Mutational analysis of a minibinder directed at a metal ABC transporter permease

The starting design was a 79-residue minibinder of four helices, modelled against a sequence from a Hyphomicrobiales metal ABC transporter permease. Every structure and binding outcome described here was predicted by computation, and none was measured.

Target sequence: MRRTMWTALAVAAMTTFGGGAFAAPELQRVRGTVEKSEGGTLTVKTVEGGTQTVQIDGATFAWVVKSSLDQIKDGVFIGTATKGDNPPTALEVVLFPEEMRGTAEGHYAWDAIPDQTGGGSVVKSSMTNGTVKAGGASSGGAPKVKSSMTNATVTGNTASGAAGERTLTVTYDKDGSKTIVVPPKAPIVAFEKSDKSVLTPGGKVFVVAAKDGDKLTAKLVAVGKDGLTPPM

Starting binder sequence: SDEMREIRELMAAFLEAYRQGRVDDDQWQDVRALLMFAFMFSGDSSDKEMLRFWLRLLNRLQNRGGFDEDDFAAFLRAA

Computed backbone of the complex, before any changes:
């Protein structure tokens, strides 16, 4: 079983993911707006401006729901995308279930995501001497900024000067700690399991999908409840 | 379940690619996101323990900056 299972698993993975068997497995994150959902196919108008279809049979569906700063107590496990350093400033905060504490910790580079905090900045221009274009906010949308993700346990949450602003202290892994400023406009959210009824035209969606050639098959489809844009 | 089988297959391909030095930052983020969401929405305690092990394995690999046969063996034992 042990050696035979590994061999069979490797072969199955190669055939399941098609021509990517010698490359790393292909997953893709898709962000945008639900254009339509028919049968087992979701059509997304992407934040990048194109259209992407995704197969959704077998996917997990969730609402992204609004939460609040007063839910972020000591011991709460969160994920937060931040911009800048010294200190990093939260672009969003996600509250995760207690049982995830200690299992999903980390600090790593993340996507360019909308800055809904009202202090949006384009990509830092120190490298624009060569190649970096200003991160373009489309008309009517929050500008996207490159972020870092921290999944960590809260060890402190204190008021910090400006009205509605909080400072979080968090720990992750054995040696990781951070102090993170949370502006009053940073979205604070959680997930709520649901079904494909979350898919209505105009809903804002975040998808994690497996890629097989040109075909995307969703594993997670999360839609903002009450018009919320998933901030992740 | 079919979902857990697909995730095990994906993890095997991911670890093989990682051992060969063929995993970039986007792929780390994607796999972590998949496992976190699978953990969060699973109602099966046995599946949750498997996903917890894989999330901890990812943290070990990322923090150590390398892959060895002990990490691969740990994956096989968790499967």
């Amino acid at each position: 079983m042990r050696r035979t299972m590994w061999t069979a698993l490797a072969v199955a993975a190669m055939t399941t993911f098609g021509g990517g068997a010698f490359a790393a497995p292909e997953l893709q994150r898709v962000r945008g707006t639900v254009e339509k959902s028919e049968g087992g196919t979701l059509t997304v108008k992407t934040v990048e401006g194109g259209t992407q279809t995704v197969q959704i049979d077998g996917a997990t569906f969730a609402w992204v729901v609004k939460s609040s700063l007063d839910q972020i107590k000591d011991g709460v496990f969160i994920g937060t995308a931040t911009k800048g350093d010294n200190p990093p400033t939260a672009l969003e905060v996600v509250l995760f279930p207690e049982e995830m504490r200690g299992t999903a910790e980390g600090h790593y580079a993340w996507d360019a995501i909308p800055d809904q905090t009202g202090g949006g900045s384009v990509v830092k221009s120190s490298m624009t001497n060569g190649t970096v274009k200003a991160g373009g906010a489309s008309s009517g949308g929050a500008p996207k900024v490159k972020s870092s993700m921290t999944n960590a346990t809260v060890t402190g949450n204190t008021a910090s000067g400006a009205a509605g602003e909080r400072t979080l202290t968090v720990t992750y892994d054995k040696d990781g700690s951070k102090t993170i400023v949370v502006p009053p406009k940073a979205p604070i959210v959680a997930f709520e399991k649901s079904d494909k009824s979350v898919l209505t035209p105009g809903g804002k969606v975040f998808v994690v999908a497996a890629k097989d050639g040109d075909k995307l098959t969703a594993k997670l489809v999360a839609v903002g409840k009450d018009g919320l844009t998933p901030p992740m | 379940s079919d979902e857990m089988r697909e995730i095990r297959e994906l993890m095997a391909a991911f670890l093989e690619a990682y051992r060969q030095g063929r995993v970039d930052d986007d792929q780390w983020q994607d796999v972590r996101a998949l496992l976190m969401f699978a953990f969060m929405f699973s109602g099966d305690s046995s599946d949750k323990e498997m996903l917890r092990f894989w999330l901890r394995l990812l943290n070990r690999l990322q923090n150590r900056g390398g892959f060895d046969e002990d990490d691969f063996a740990a994956f096989l034992r968790a499967a």

Helix 2 of the binder lay across the target's strands, with Leu34, Phe37, Met40 and Phe41 against a largely hydrophobic surface. Helix 3 ran beside target residues Glu99 to Glu105, while helices 1 and 4 met the target's N-terminal region. Each mutant was made from the best design at that point, termed the current lead, and compared with it.

The first mutant was E16F+L34E. Binder Glu16 had no stable contact, whereas Leu34 rested against target Leu27 and Lys219. Predicted binding deteriorated sharply, and no reliable bound arrangement emerged. A carboxylate probably suited the leucine's greasy surroundings poorly, even with a lysine nearby, although the two mutations were not separated.

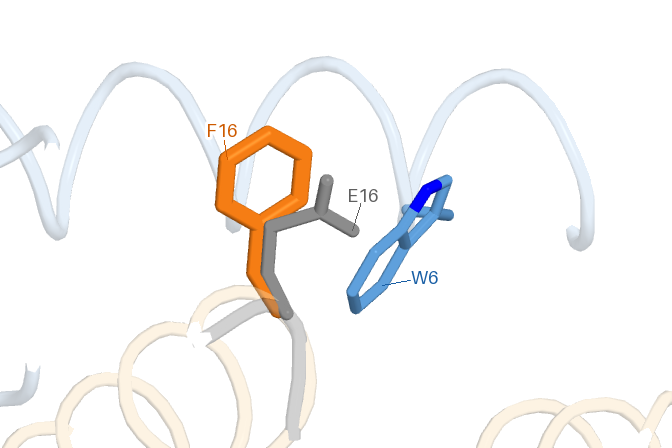
E16F near target Trp6, with the old side chain in gray, the new one in orange and target residues in blue. The close-ups each come from a single predicted structure, whose polar contacts are dashed; some don't hold up in repeat predictions, and the text doesn't count them.

L34E+F75M paired the same Leu34 mutation with replacement of binder Phe75, which lay against target Trp6 and Leu9. Binding was expected to go down steeply, and the complex again could not be modelled with confidence. The shared L34E was the likeliest cause, though it was never tested alone.

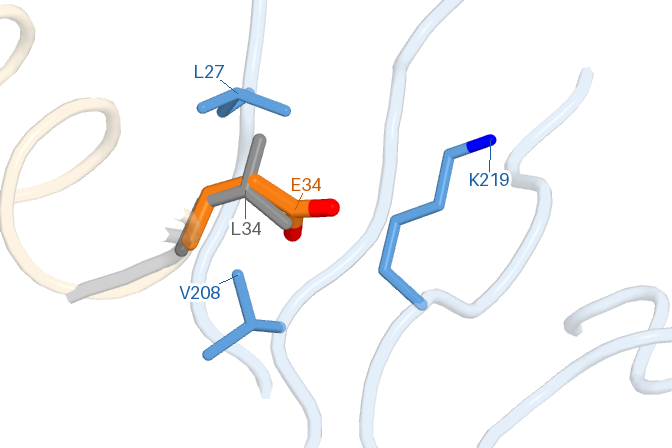
L34E with target Leu27, Val208 and Lys219.

In F37K+N63Y, binder Phe37 had been seated among target Phe191, Phe206, Val208 and Leu220, while Asn63 only grazed target Asp173. Introducing the pair was predicted to lower binding greatly, leaving no dependable placement. Putting a charge into this hydrophobic patch plausibly cost more than the peripheral mutation did.

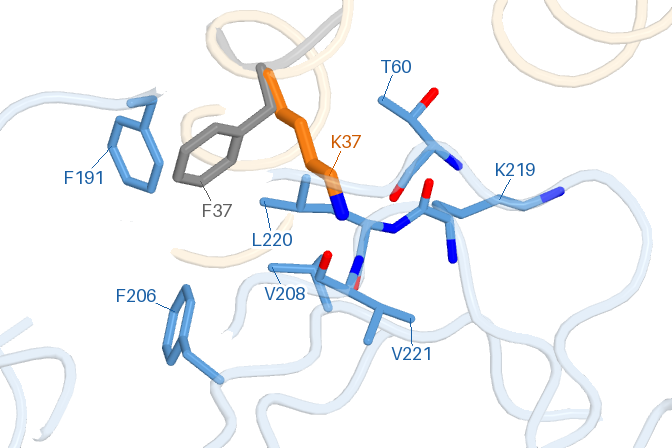
F37K with target residues including Phe191, Phe206, Val208 and Leu220.

L76R replaced a helix 4 leucine that leaned on target Trp6. It was judged neutral for predicted binding and was not retained. The arginine only brushed target Arg2, and the binder shifted, losing contacts with target Leu9, Ala24 and Ala109. The leucine's contribution therefore appeared dispensable.

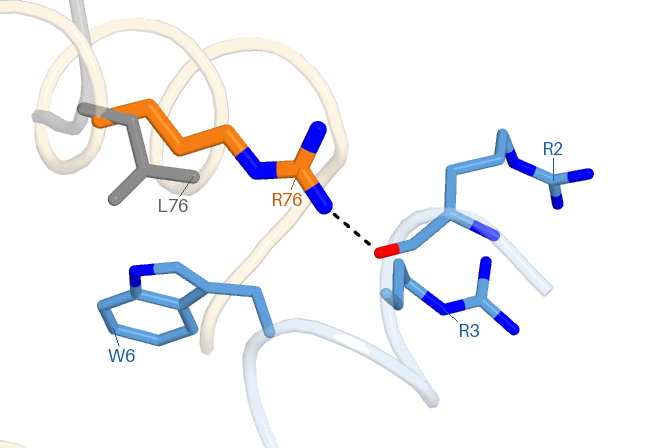
L76R with target Arg2, Arg3 and Trp6.

D30S+M36R altered two residues of helix 2. Asp30 had touched target Leu27 and formed a salt bridge with target Arg29, and Met36 had lain against target Phe96, Met100 and Ala104. Predicted binding improved, and this mutant became the current lead. Ser30 stayed against Leu27 and Arg29, while Arg36 kept the Met100 contact and hydrogen-bonded to target Tyr108 and Asn151. The binder also moved, bringing its Gln27 to the backbone of target Leu27 and its Arg32 onto target Trp110, while helix 1 gave up some contacts. Arginine may have suited position 36 because its aliphatic stem preserved packing while its tip reached polar partners, but neither mutation could be credited individually.

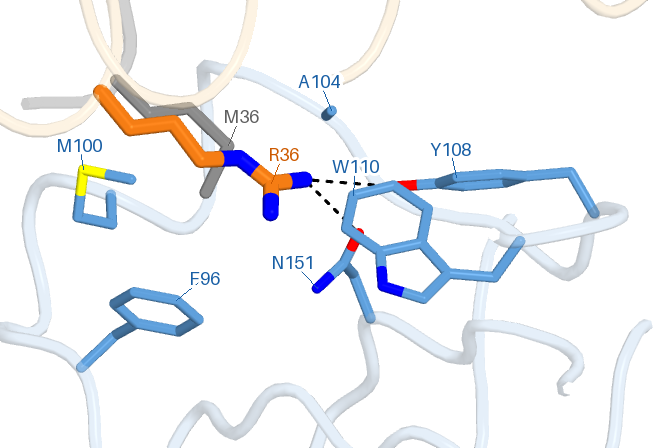
M36R with target Phe96, Met100, Ala104, Tyr108, Trp110 and Asn151.

L10I exchanged a helix 1 leucine, in contact with target Leu27, for its isomer. Binding was expected to stay flat, and the lead was unchanged. Isoleucine retained that contact, suggesting that either branched hydrocarbon could serve.

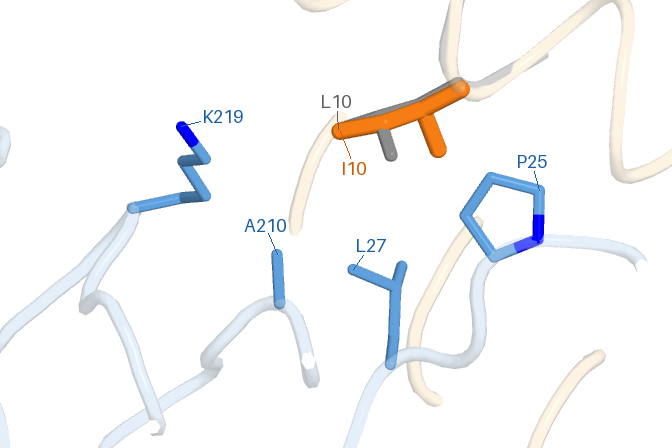
L10I with target Pro25, Leu27, Ala210 and Lys219.

L10A+E16D shortened the same leucine and also Glu16, which still lacked a regular partner. Introducing these mutations was predicted to lower binding substantially, and no credible complex was obtained. Alanine was probably too small to cover target Leu27, although aspartate, a poor helix former, might also have weakened helix 1.

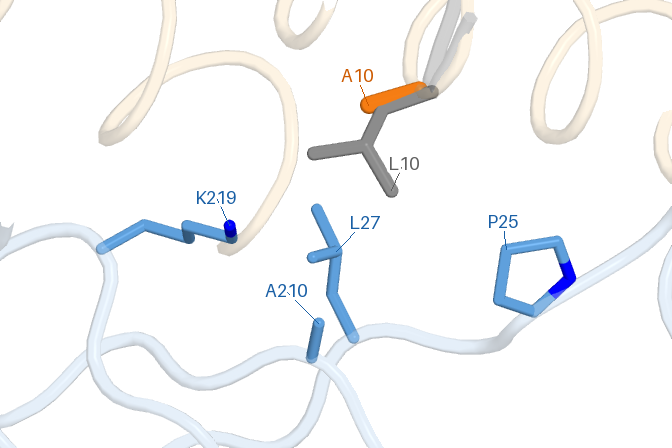
L10A with target Pro25, Leu27, Ala210 and Lys219.

K48L replaced a helix 3 lysine that formed a salt bridge with target Glu99. It was a heavy loser for predicted binding, with no well-defined binding mode. Because this mutation stood alone, the loss could be assigned to position 48, most plausibly because leucine could not pair with the carboxylate.

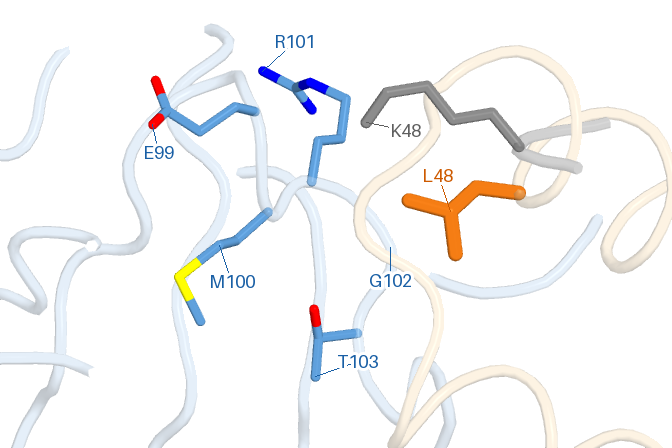
K48L with target residues Glu99 to Thr103.

E6W+M11D changed binder Glu6, which was salt-bridged to target Lys219, and Met11, which had no persistent target contact. Modelled binding deteriorated severely, and the binder's position became uncertain. Either the lost ion pair or disruption of helix 1 by aspartate could have been responsible.

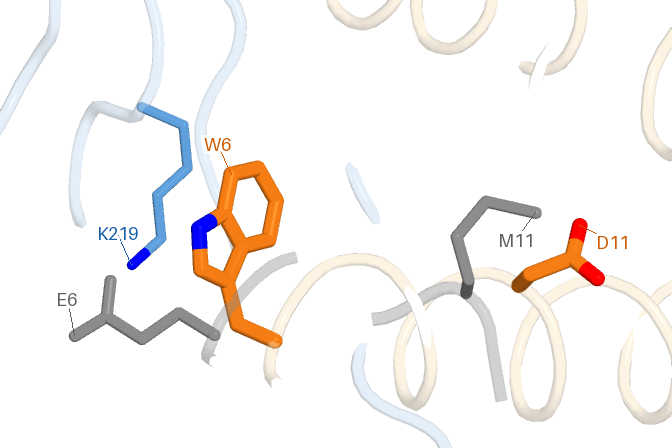
E6W+M11D with target Lys219.

F37D+F39Y altered two aromatic residues. In the current lead, Phe37 contacted target Ala62, Phe191, Leu220 and Met232, and Phe39 contacted target Glu99, Met100 and Thr103. Binding was predicted to go down drastically, with no trustworthy model of the complex. Burying aspartate seemed a greater liability than adding a hydroxyl at position 39, though the effects were confounded.

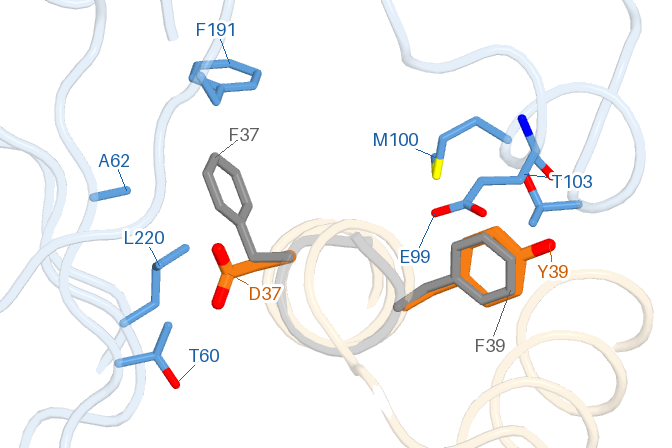
F37D+F39Y with target residues including Ala62, Glu99, Met100, Phe191 and Leu220.

F37H+R52T placed a smaller ring at position 37 and shortened binder Arg52, which lay along target Gly102 and Thr103. The pair was expected to lower binding markedly, and it gave no reliable placement. Histidine may have been too polar for the phenylalanine's site, and threonine too short to reach Arg52's partners.

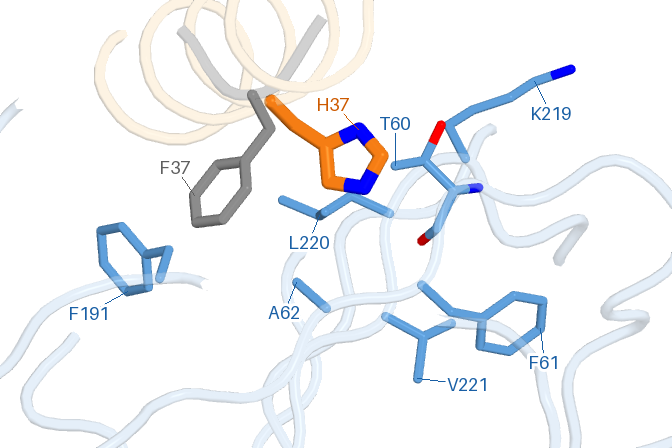
F37H with target residues including Ala62, Phe191 and Leu220.

E3K reversed the charge of a helix 1 residue that only skimmed target Thr60. It was a winner for predicted binding and was carried forward in the current lead. Lys3 hydrogen-bonded to Thr60, and binder Phe72 gained a contact with target Ala10. The longer, flexible side chain apparently reached a partner that glutamate had barely engaged.

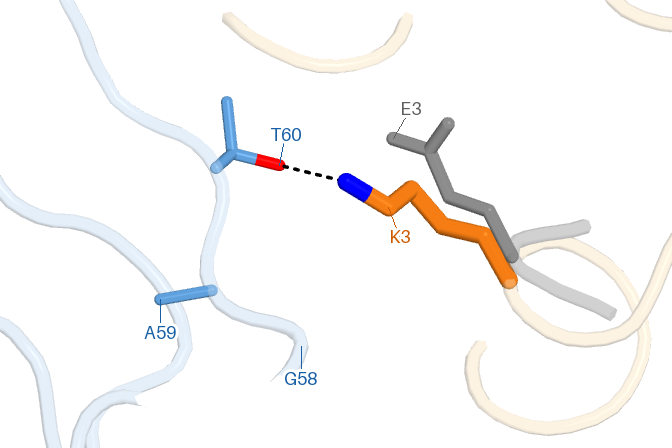
E3K with target Gly58, Ala59 and Thr60.

M40I replaced a methionine lying against target Phe96, Met100 and Phe191. Predicted binding deteriorated greatly. Ile40 kept those partners and also touched target Pro97, but the binder shifted, gaining hydrogen bonds to target Arg29 while losing contacts with target Ala24, Leu27 and Val208. The local contacts did not explain the loss. Possibly the rigid, β-branched isoleucine could fit only by displacing the helix.

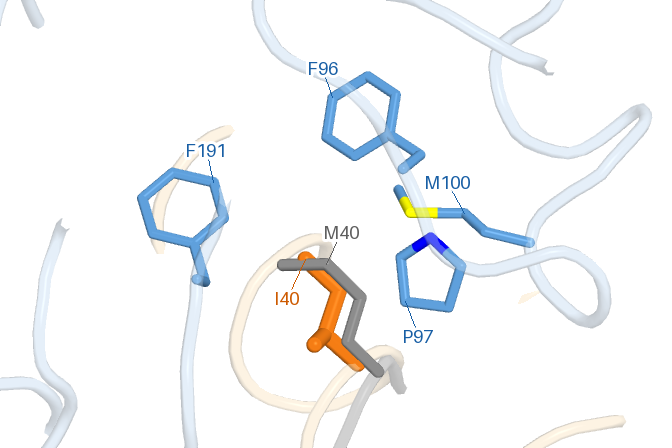
M40I with target Phe96, Pro97, Met100 and Phe191.

F37L+K48R made conservative mutations of Phe37, in its hydrophobic site, and Lys48, paired with target Glu99. Binding was expected to go down steeply, and no convincing complex was found. Hydrophobicity and charge were both preserved, so side-chain shape probably mattered at one position or both.

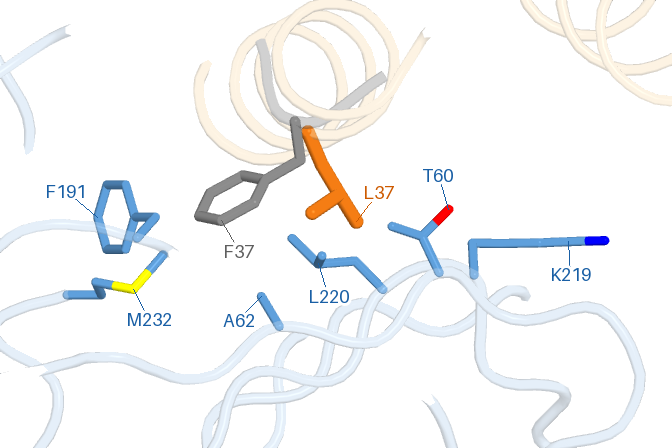
F37L with target residues including Ala62, Phe191, Leu220 and Met232.

F72L reduced a helix 4 residue that touched target Trp6, Leu9 and Ala10. Introducing it was predicted to leave binding intact, and it was not adopted. Leu72 made no lasting target contact, which suggested, as L76R had, that helix 4 contributed little.

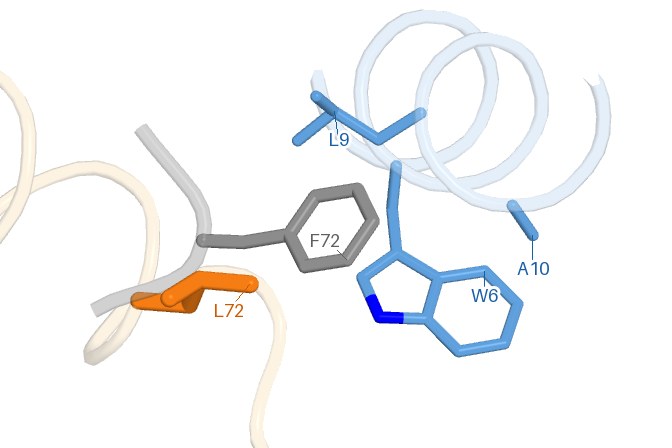
F72L with target Trp6, Leu9 and Ala10.

A13G+Q29N trimmed binder Ala13, which touched target Ala24, and binder Gln29, which touched target Asp111. The pair was rated neutral for predicted binding, so the lead stood. Gly13 scarcely reached Ala24, whereas Asn29 met target Tyr108 and Trp110 and hydrogen-bonded to the backbone of target Ala109. The binder shifted, and its Gln27 and Arg32 lost contacts with target Leu27 and Trp110, so gains and losses may have cancelled.

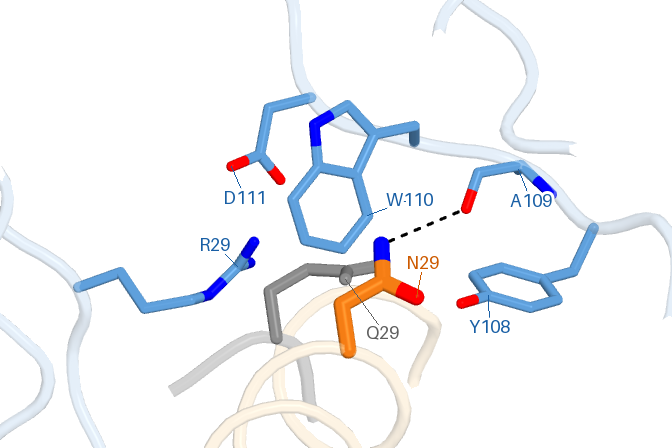
Q29N with target Arg29, Tyr108, Ala109, Trp110 and Asp111.

A33I+E69R changed binder Ala33, which barely reached target Val208 and Leu220, and Glu69, which lay against target Trp6. Predicted binding improved, and both mutations entered the current lead. Ile33 nestled against target Trp110 and Phe206, while Arg69 had no stable contact. Binder Asp25 and Gln29 made new contacts with target Asp111, although binder Asp26 also came near that like charge. Filling the hydrophobic space beside position 33 was the likelier source of the gain, but it was not isolated.

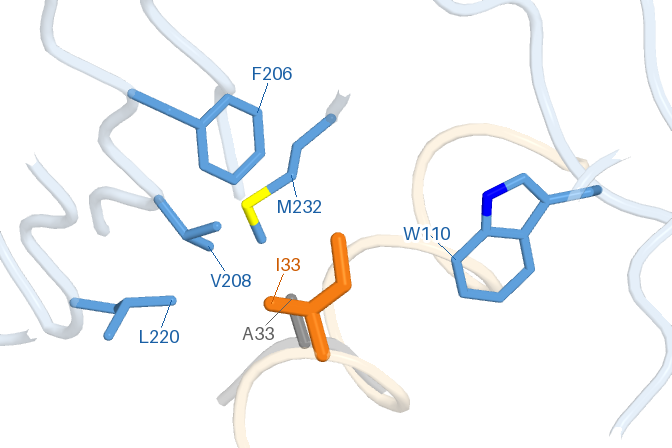
A33I with target Trp110, Phe206, Val208, Leu220 and Met232.

R19N+L76H changed binder Arg19, in glancing contact with target Thr7, and Leu76, which by then had no regular partner. Binding was expected to stay flat, and the mutant was not kept. Neither new residue engaged the target consistently, as befitted peripheral positions.

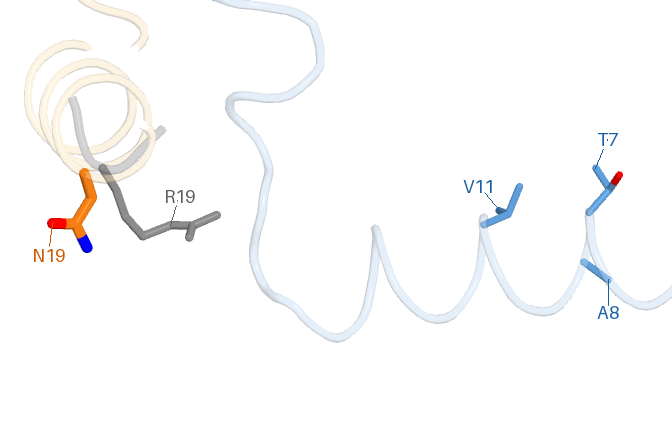
R19N with target Thr7, Ala8 and Val11.

The best design overall was thus the lead carrying E3K+D30S+A33I+M36R+E69R. Its interface was modelled with confidence, and its predicted binding was far better than that of the starting design.

Final binder sequence: SDKMREIRELMAAFLEAYRQGRVDDDQWQSVRILLRFAFMFSGDSSDKEMLRFWLRLLNRLQNRGGFDRDDFAAFLRAA

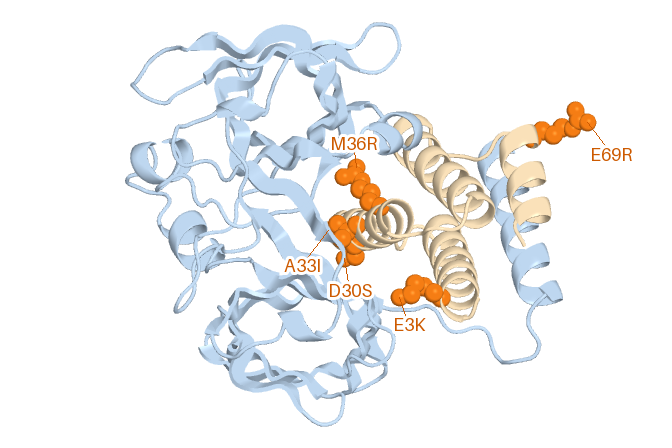
The final complex, with the target in pale blue, the binder in pale orange and side chains differing from the start as orange spheres.

Taken together, the predictions favored a hydrophobic face on binder helix 2, with isoleucine at 33 against target Trp110 and Phe206, leucine at 34 against Leu27 and Val208, phenylalanine at 37 against Phe191 and Leu220, and flexible methionine at 40 against Phe96 and Met100. Leucine or isoleucine at binder position 10 covered target Leu27. Around this core they favored long polar side chains, namely binder Lys3 reaching target Thr60, Arg36 reaching Tyr108 and Asn151 (introduced with Ser30), Lys48 paired with Glu99 and, less certainly, Glu6 paired with Lys219. Binder positions 13, 19, 29, 72 and 76 tolerated the mutations tried. The clearest changes to avoid were isoleucine at 40 and leucine at 48. The predictions also argued against a charge at 34, any tested replacement of Phe37 and alanine at 10, although that evidence came only from double mutants.